Client: The target is a Cupin 2 conserved barrel domain-containing protein: MSARPGLEIFSWNQTGYKPLVFSHDWQVALLNWEPIFDLEKAGQIERHNHTDEVFVLVKGRAVLFCIAPDGEMQVENMLPNVVYNVTKGTWHNLLSTRDATWIIVENRDTHLSDAEYRQLSSSERSYLLSCLPEWIEG

The starting antibody Fv, with heavy (HC) and light (LC) chains each numbered sequentially, is: VH: EVQLVESGGGLVQPGGSLKLSCAASGFTFSFHIMNWVRQAPGKGLEWVARIYNKAYDSDTYYADSVKDRFTISRDDSKNTAYLQMNNLKTEDTAVYYCARGPPRTMEVIDYWGQGTLVTVSS VL: QTVVTQEPSLTVSPGGTVTLTCGSSTGADIRDYFVNWVQQKPGQAPRGLIGSTRSRISGTPARFSGSLLGGKAALTLSGVQPEDEAEYYCLLADVKYAVFGGGTKLTVL

The predicted pose of the binder on its target:
């Protein structure tokens, strides 16, 4: 059994969400595009009820959309090098190009122990589509 | 509370067929990826099959040991996953568990049912 | 096809620390998989402990931790309790397939 090195180096090049660094209270993950981020498959959304979740776009193009507890939707055409903090209790998900990658920071184990899912309503989906940047359709 | 309840196990002769059901409650079944895992008496766990949700076109995958004999399916309106087992062999004798995965590409099995026994014997 | 290898059995004293390992005997890189750890006590259904290599599934005690060690996945139990006596399976999964290891029988003496 080897000792933990002083510098740990991680990568993730496959589809989906991979937590890589784990601290006592927080984790850092890489997220790569997954099928639910394609516009034609968009519909499920998620929330975390106890803590916030940070998104930083590294590569590709992406939209982060959020629905606040009062029902108001915010649709963000993400820029690289910007920190997007999704506050607890906020429904959210992503749309992206297939080469998109994010750094994700959130509380330890949130993705398994504090994740709630539902479907966008017809009206929520219609509003989302009306707010999309031009690149997402073409 | 997440619950998975398997049913449909029993005694069947080699060459026979059996269909297992997994009734789900306490979560939105249609979002989740579902798996079947089996355990022969006195043996370890063996992954059998996976079915994705509608966003992933309900794609299915099978262990080589059961491919072309077993079919996993789901009926989201009934919150139920199924395993159709055809051309059963004595080595298919096992407790069959259904097991849930998150609705994301992260391939975790987080909740398990209690299992249903299938015995394939002459 | 990937073959997943675990120690057949390990023994640890109550309060001790033990590390179970999980590797591919066919040379597959463990970092290319989602790793799960599953506990099964005698006569019981399996219980998920760890997913995504290191993440505790809801209800998993803090004494269980996942890691990567020397090209293998590892499950470390610190402060082992008598109720931790069980069989522990690792599962290597990707988007298509999953393969269980043979399991490690942990004896607490």
């Amino acid at each position: 059994m080897s000792a933990r090195p002083g510098l740990e180096i991680f990568s993730w090049n496959q589809t989906g969400y991979k937590p890589l660094v784990f601290s006592h209270d927080w984790q850092v993950a890489l997220l790569n595009w997954e099928p639910i981020f394609d516009l034609e498959k968009a519909g499920q959304i998620e929330r975390h009820n106890h803590t916030d979740e940070v998104f930083v776009l590294v590569k590709g193009r992406a939209v982060l959309f959020c629905i606040a507890p009062d029902g108001e939707m915010q649709v963000e055409n993400m820029l690289p090098n910007v920190v997007y903090n999704v506050t607890k209790g906020t429904w959210h998900n992503l749309l992206s190009t297939r080469d998109a990658t994010w750094i994700i920071v959130e509380n330890r184990d949130t993705h398994l122990s504090d994740a709630e899912y539902r479907q966008l309503s017809s009206s929520e989906r219609s509003y989302l589509l009306s707010c999309l940047p031009e690149w997402i359709e073409g | 509370e997440v619950q998975l309840v398997e049913s449909g196990g029993g005694l069947v002769q080699p060459g026979g067929s059996l269909k297992l059901s997994c009734a789900a409650s306490g979560f939105t079944f249609s979002f989740h990826i579902m798996n079947w895992v089996r355990q022969a008496p006195g043996k370890g766990l063996e992954w059998v099959a996976r079915i994705y949700n509608k966003a992933y076109d309900s794609d299915t995958y099978y262990a080589d040991s059961v491919k072309d004999r077993f079919t996993i399916s789901r009926d989201d309106s009934k919150n139920t996953a199924y395993l159709q087992m055809n051309n059963l062999k004595t080595e298919d004798t096992a407790v069959y568990y259904c097991a849930r995965g998150p609705p994301r590409t992260m391939e975790v099995i987080d909740y398990w049912g209690q299992g249903t026994l299938v015995t394939v014997s002459s | 096809q990937t073959v997943v290898t675990q120690e057949p059995s390990l023994t640890v004293s109550p309060g001790g620390t033990v590390t179970l390992t999980c590797g591919s005997s066919t040379g597959a890189d463990i970092r290319d998989y989602f790793v799960n750890w599953v506990q099964q006590k005698p006569g019981q259904a399996p219980r998920g402990l760890i997913g995504s290599t290191r993440s505790r599934i809801s209800g998993t005690p803090a004494r269980f931790s996942g890691s990567l060690l020397g090209g293998k996945a590892a499950l470390t139990l610190s402060g082992v309790q008598p109720e931790d006596e069980a069989e522990y399976y690792c599962l290597l999964a990707d988007v298509k397939y999953a393969v269980f290891g043979g399991g490690t029988k942990l004896t607490v003496l």

Consultant: All structures and binding effects here come from a prediction model, not from experiments.

Client: What does HC Arg104→Thr do?

Consultant: Predicted binding is about the same. Arginine forms salt bridges with target Glu34 and Glu46 and rests against Tyr117, whereas threonine only grazes Glu34 and Tyr117. The contacts don't explain why this costs so little. The starting design stays.

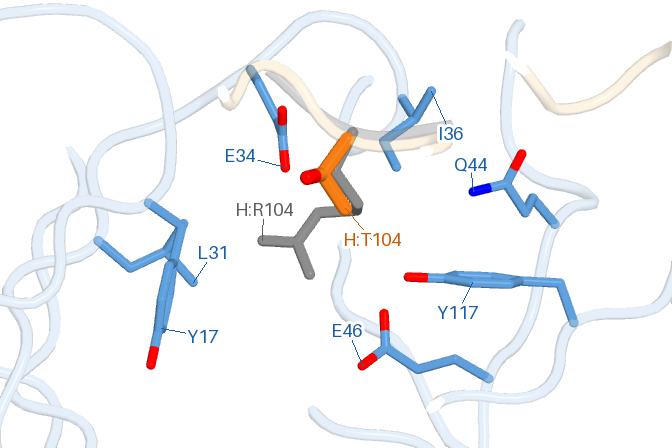
HC Arg104→Thr near target Glu34, Glu46 and Tyr117, with the old side chain gray, the new one orange and target residues blue. These views use one predicted model apiece and draw its polar contacts as dashes; the description keeps to bonds found in a majority of the models.

Client: And HC Tyr56→Trp with HC Pro103→Tyr?

Consultant: The predicted effect is neutral, so neither is kept. Tryptophan lies against target Thr15, Glu34 and Pro35 but lacks the old hydrogen bond to Glu34. HC Tyr103 likewise trades a backbone hydrogen bond to target Gln44 for packing. Gains and losses may cancel.

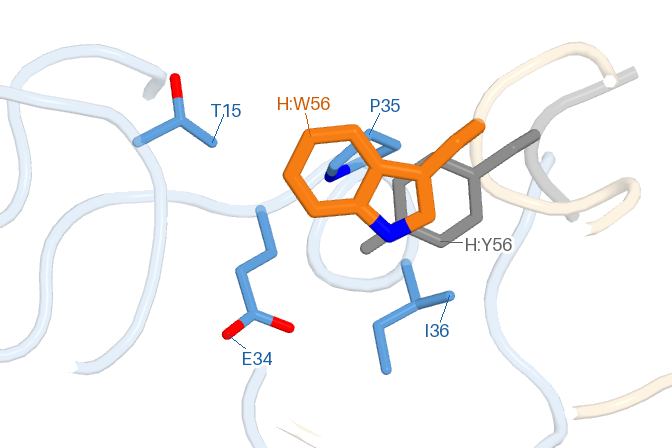
HC Tyr56→Trp beside target Thr15, Glu34 and Pro35.

Client: What about LC Asp32→Arg plus LC Thr53→Arg?

Consultant: This mutant is predicted to bind more weakly than the start. LC Arg53 reaches target Phe10 and the Leu20 backbone, but position 32 loses its backbone hydrogen bond to target Gln14. Extra positive charge near target Lys18 may be unfavorable, though neither mutation is tested alone.

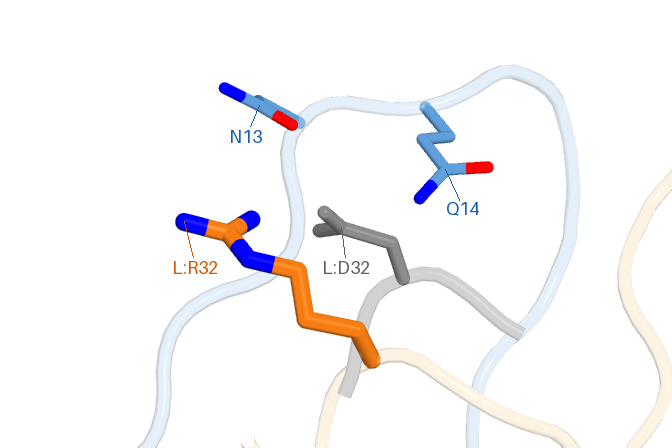
LC Asp32→Arg with target Asn13 and Gln14.

Client: How do HC Phe31→Asn and HC Asp57→Leu fare together?

Consultant: Predicted binding is far weaker. In the start, the phenylalanine ring sits against target Gln44, Tyr117, Arg118 and Gln119, while the aspartate pairs with target Lys41. The mutant cannot be placed reliably, so its contacts are unknown. Removing both a broad aromatic surface and a complementary charge plausibly explains the drop.

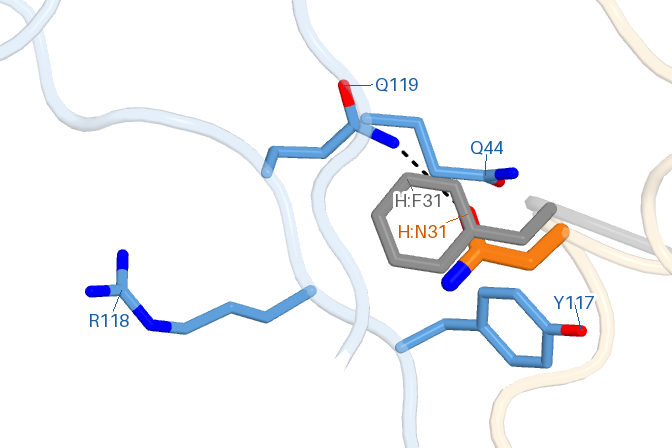
HC Phe31→Asn with target Gln44, Tyr117, Arg118 and Gln119.

Client: What happens with LC Ser52→Arg?

Consultant: It is less likely to bind, by the model. This CDR-L2 serine touches target Pro19 and hydrogen-bonds to His111. Arginine keeps Pro19 and reaches Leu112, but both it and LC Ser55 lack the original bonds to His111. A small polar side chain seems to fit better.

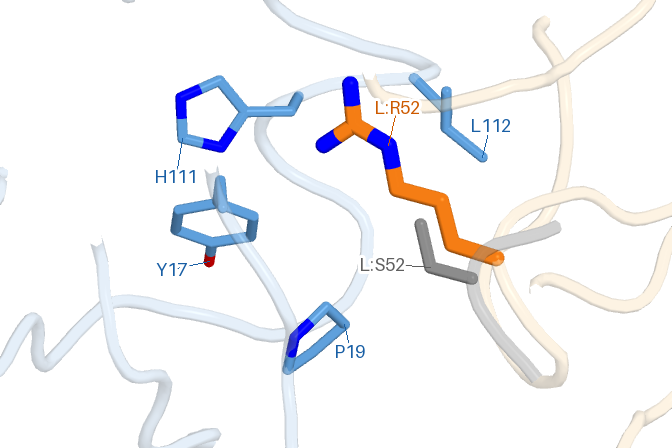
LC Ser52→Arg among target Pro19, His111 and Leu112.

Client: And HC Pro103→Gln with LC Arg56→Gly?

Consultant: Predicted binding hardly changes, and the start remains the best design so far. Glutamine still meets target Tyr117 but loses the backbone bond to Gln44. Glycine gives up a salt bridge with target Asp109, yet also removes a positive charge near Arg108, which may compensate.

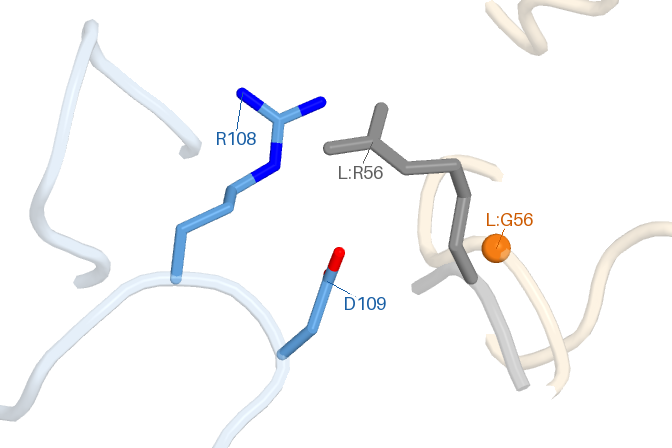
LC Arg56→Gly near target Arg108 and Asp109.

Client: What does LC Arg54→Gln give?

Consultant: Predicted binding is stronger, making this the best design so far. Arginine lies against target Phe10 and Phe22. Glutamine keeps Phe22, and its backbone gains a hydrogen bond to target Arg108. A neutral residue probably suits this aromatic patch because a positive charge already sits nearby.

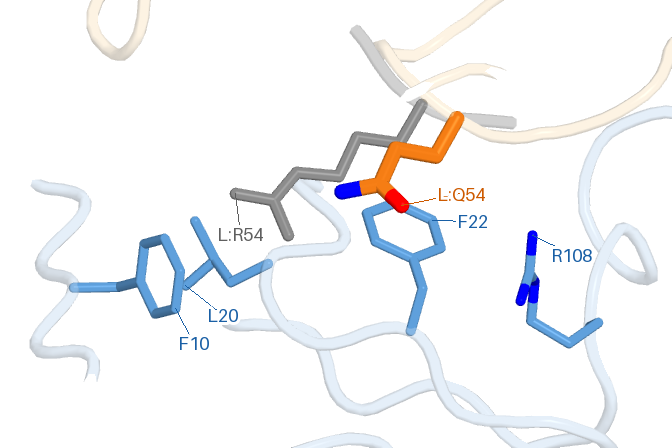
LC Arg54→Gln beside target Phe10, Phe22 and Arg108.

Client: On that background, what about HC Asp57→Glu with LC Arg31→Tyr?

Consultant: The predicted effect is negative. Glutamate preserves the salt bridge to target Lys41, but HC Ala55 loses its backbone bond to that lysine, perhaps because the longer acid shifts CDR-H2. Tyrosine retains target Phe10 and Lys18 but drops arginine's hydrogen bond to the Ile9 backbone. Either mutation could be responsible.

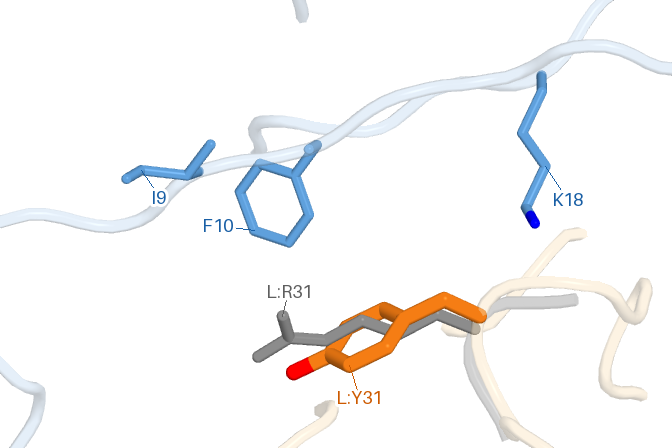
LC Arg31→Tyr with target Ile9, Phe10 and Lys18.

Client: And LC Tyr33→Ser plus LC Gly51→His?

Consultant: That mutant is inferior by the score. Position 33 bonds to target Lys18 through its backbone either way. Histidine, in the framework, presses against target His111 and Leu112, while HC Val108 loses contact with Leu112. Crowding there, or losing tyrosine's support within CDR-L1, might be the cause.

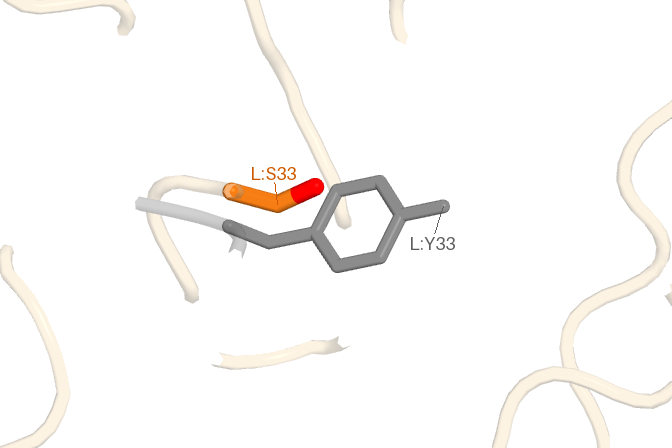
LC Tyr33→Ser, with no target residue close enough to draw.

Client: How about HC Ser58→Tyr with LC Val95→Leu?

Consultant: The mutant is predicted to bind more tightly, and both mutations carry forward. Neither serine nor tyrosine at HC 58 contacts the target consistently. In CDR-L3, the longer leucine just brushes target Thr15, where valine has no lasting contact. So little changes that the contacts don't explain the gain.

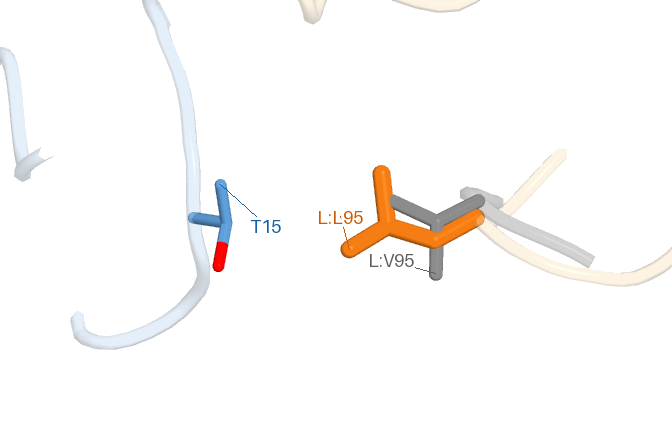
LC Val95→Leu near target Thr15.

Client: What does LC Arg31→Thr do?

Consultant: It is level with the best design so far by the score, so arginine stays. Both residues hydrogen-bond to target Lys18 through their backbone, which presumably makes this swap tolerable.

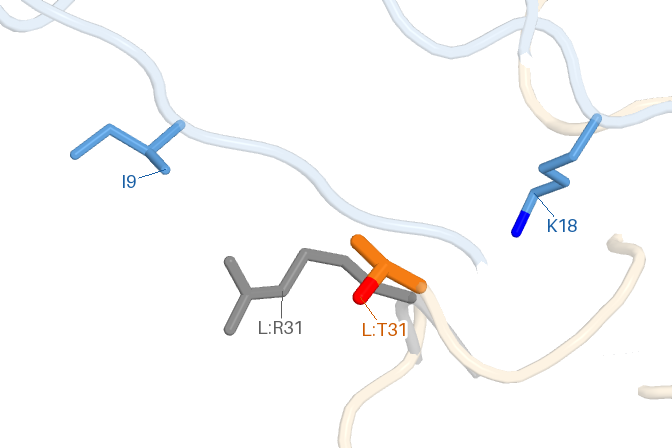
LC Arg31→Thr beside target Ile9 and Lys18.

Client: And LC Ser55→Val with LC Arg56→Asn?

Consultant: Predicted binding is weaker. Valine keeps serine's contact with target Leu112 and adds Asp109. Asparagine merely skims target Ser113, losing the salt bridge and backbone bond to Asp109. The earlier glycine mutant tolerates that loss, but there LC Ser55 hydrogen-bonds to Asp109. Valine's side chain cannot, so leaving the acid without a polar partner may be the problem.

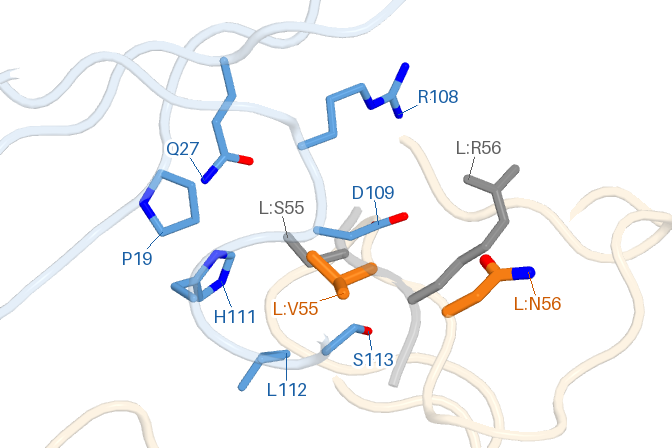
LC Ser55→Val and LC Arg56→Asn near target Asp109, Leu112 and Ser113.

Client: What about HC Asp57→Trp with HC Val108→Leu?

Consultant: By the model, it is far less likely to bind. Tryptophan touches target Lys41 but cannot form aspartate's salt bridge, while leucine meets target Leu112 as valine does. HC Pro103 also loses its backbone bond to target Gln44. Both mutants lacking an acid at HC 57 fare very poorly, which implicates that charge without isolating it.

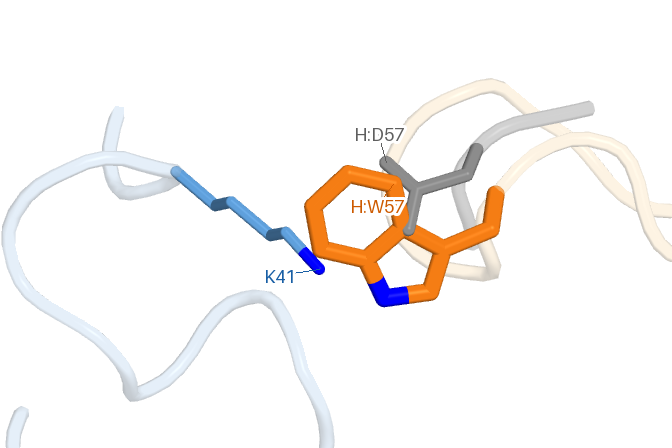
HC Asp57→Trp beside target Lys41.

Client: And HC Met106→Pro with HC Val108→Asp?

Consultant: The predicted effect is positive, and both are kept. Methionine's contacts with target Tyr17 and His111 vanish, and aspartate scarcely reaches Leu112, valine's former partner. However, HC Pro102 now meets Leu112, while HC Arg104 trades packing against target Glu34 and Tyr117 for Tyr17 and a backbone bond to Tyr117. Proline restricts backbone shape, so CDR-H3 may settle into a better fit, though neither mutation can be credited alone.

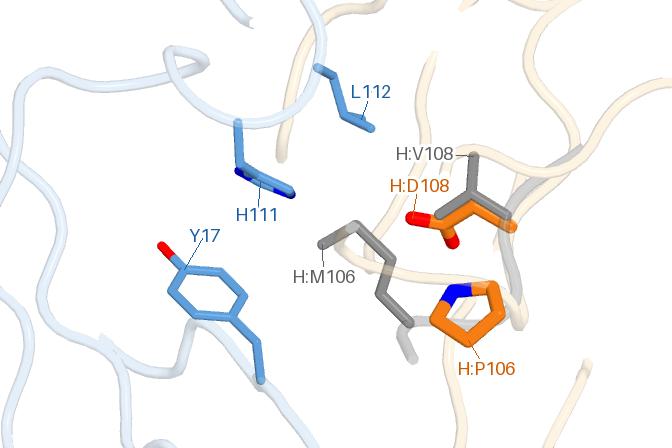
HC Met106→Pro and HC Val108→Asp with target Tyr17, His111 and Leu112.

Client: Which design ranks highest overall?

Consultant: The one combining HC Ser58→Tyr, Met106→Pro and Val108→Asp with LC Arg54→Gln and Val95→Leu. Its predicted binding is far stronger than the start's, with a confidently modelled interface: VH: EVQLVESGGGLVQPGGSLKLSCAASGFTFSFHIMNWVRQAPGKGLEWVARIYNKAYDYDTYYADSVKDRFTISRDDSKNTAYLQMNNLKTEDTAVYYCARGPPRTPEDIDYWGQGTLVTVSS VL: QTVVTQEPSLTVSPGGTVTLTCGSSTGADIRDYFVNWVQQKPGQAPRGLIGSTQSRISGTPARFSGSLLGGKAALTLSGVQPEDEAEYYCLLADLKYAVFGGGTKLTVL

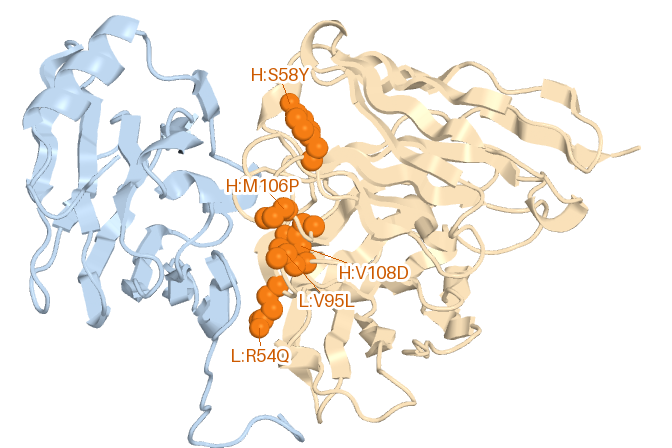
The final complex, with the target pale blue, the binder pale orange and side chains that differ from the start as orange spheres.

Client: So what does this target want from a binder?

Consultant: On the HC, the predictions favor aromatic Phe31 against the target's Tyr117 region and a short acid, Asp57, facing target Lys41, though both inferences rest on paired mutations. They also favor a CDR-H3 containing Pro106 and Asp108, whose other residues cover target Tyr17, His111, Leu112 and Tyr117. HC Arg104 pairs with target Glu34 and Glu46, although threonine does about as well in the starting design.

On the LC, they favor small, polar Ser52 at target His111, neutral Gln54 against target Phe22, and a polar partner for target Asp109 at position 55 or 56. LC residues 31 and 33 hold target Lys18 through their backbones, and LC Leu95, adopted alongside HC Tyr58, rests on target Thr15.

The predictions argue against arginine at LC 52 or 54 and, less certainly, against replacing HC Asp57, adding bulk at LC 51 or gathering more positive charge near target Lys18. Extra contacts alone are no guarantee of stronger predicted binding.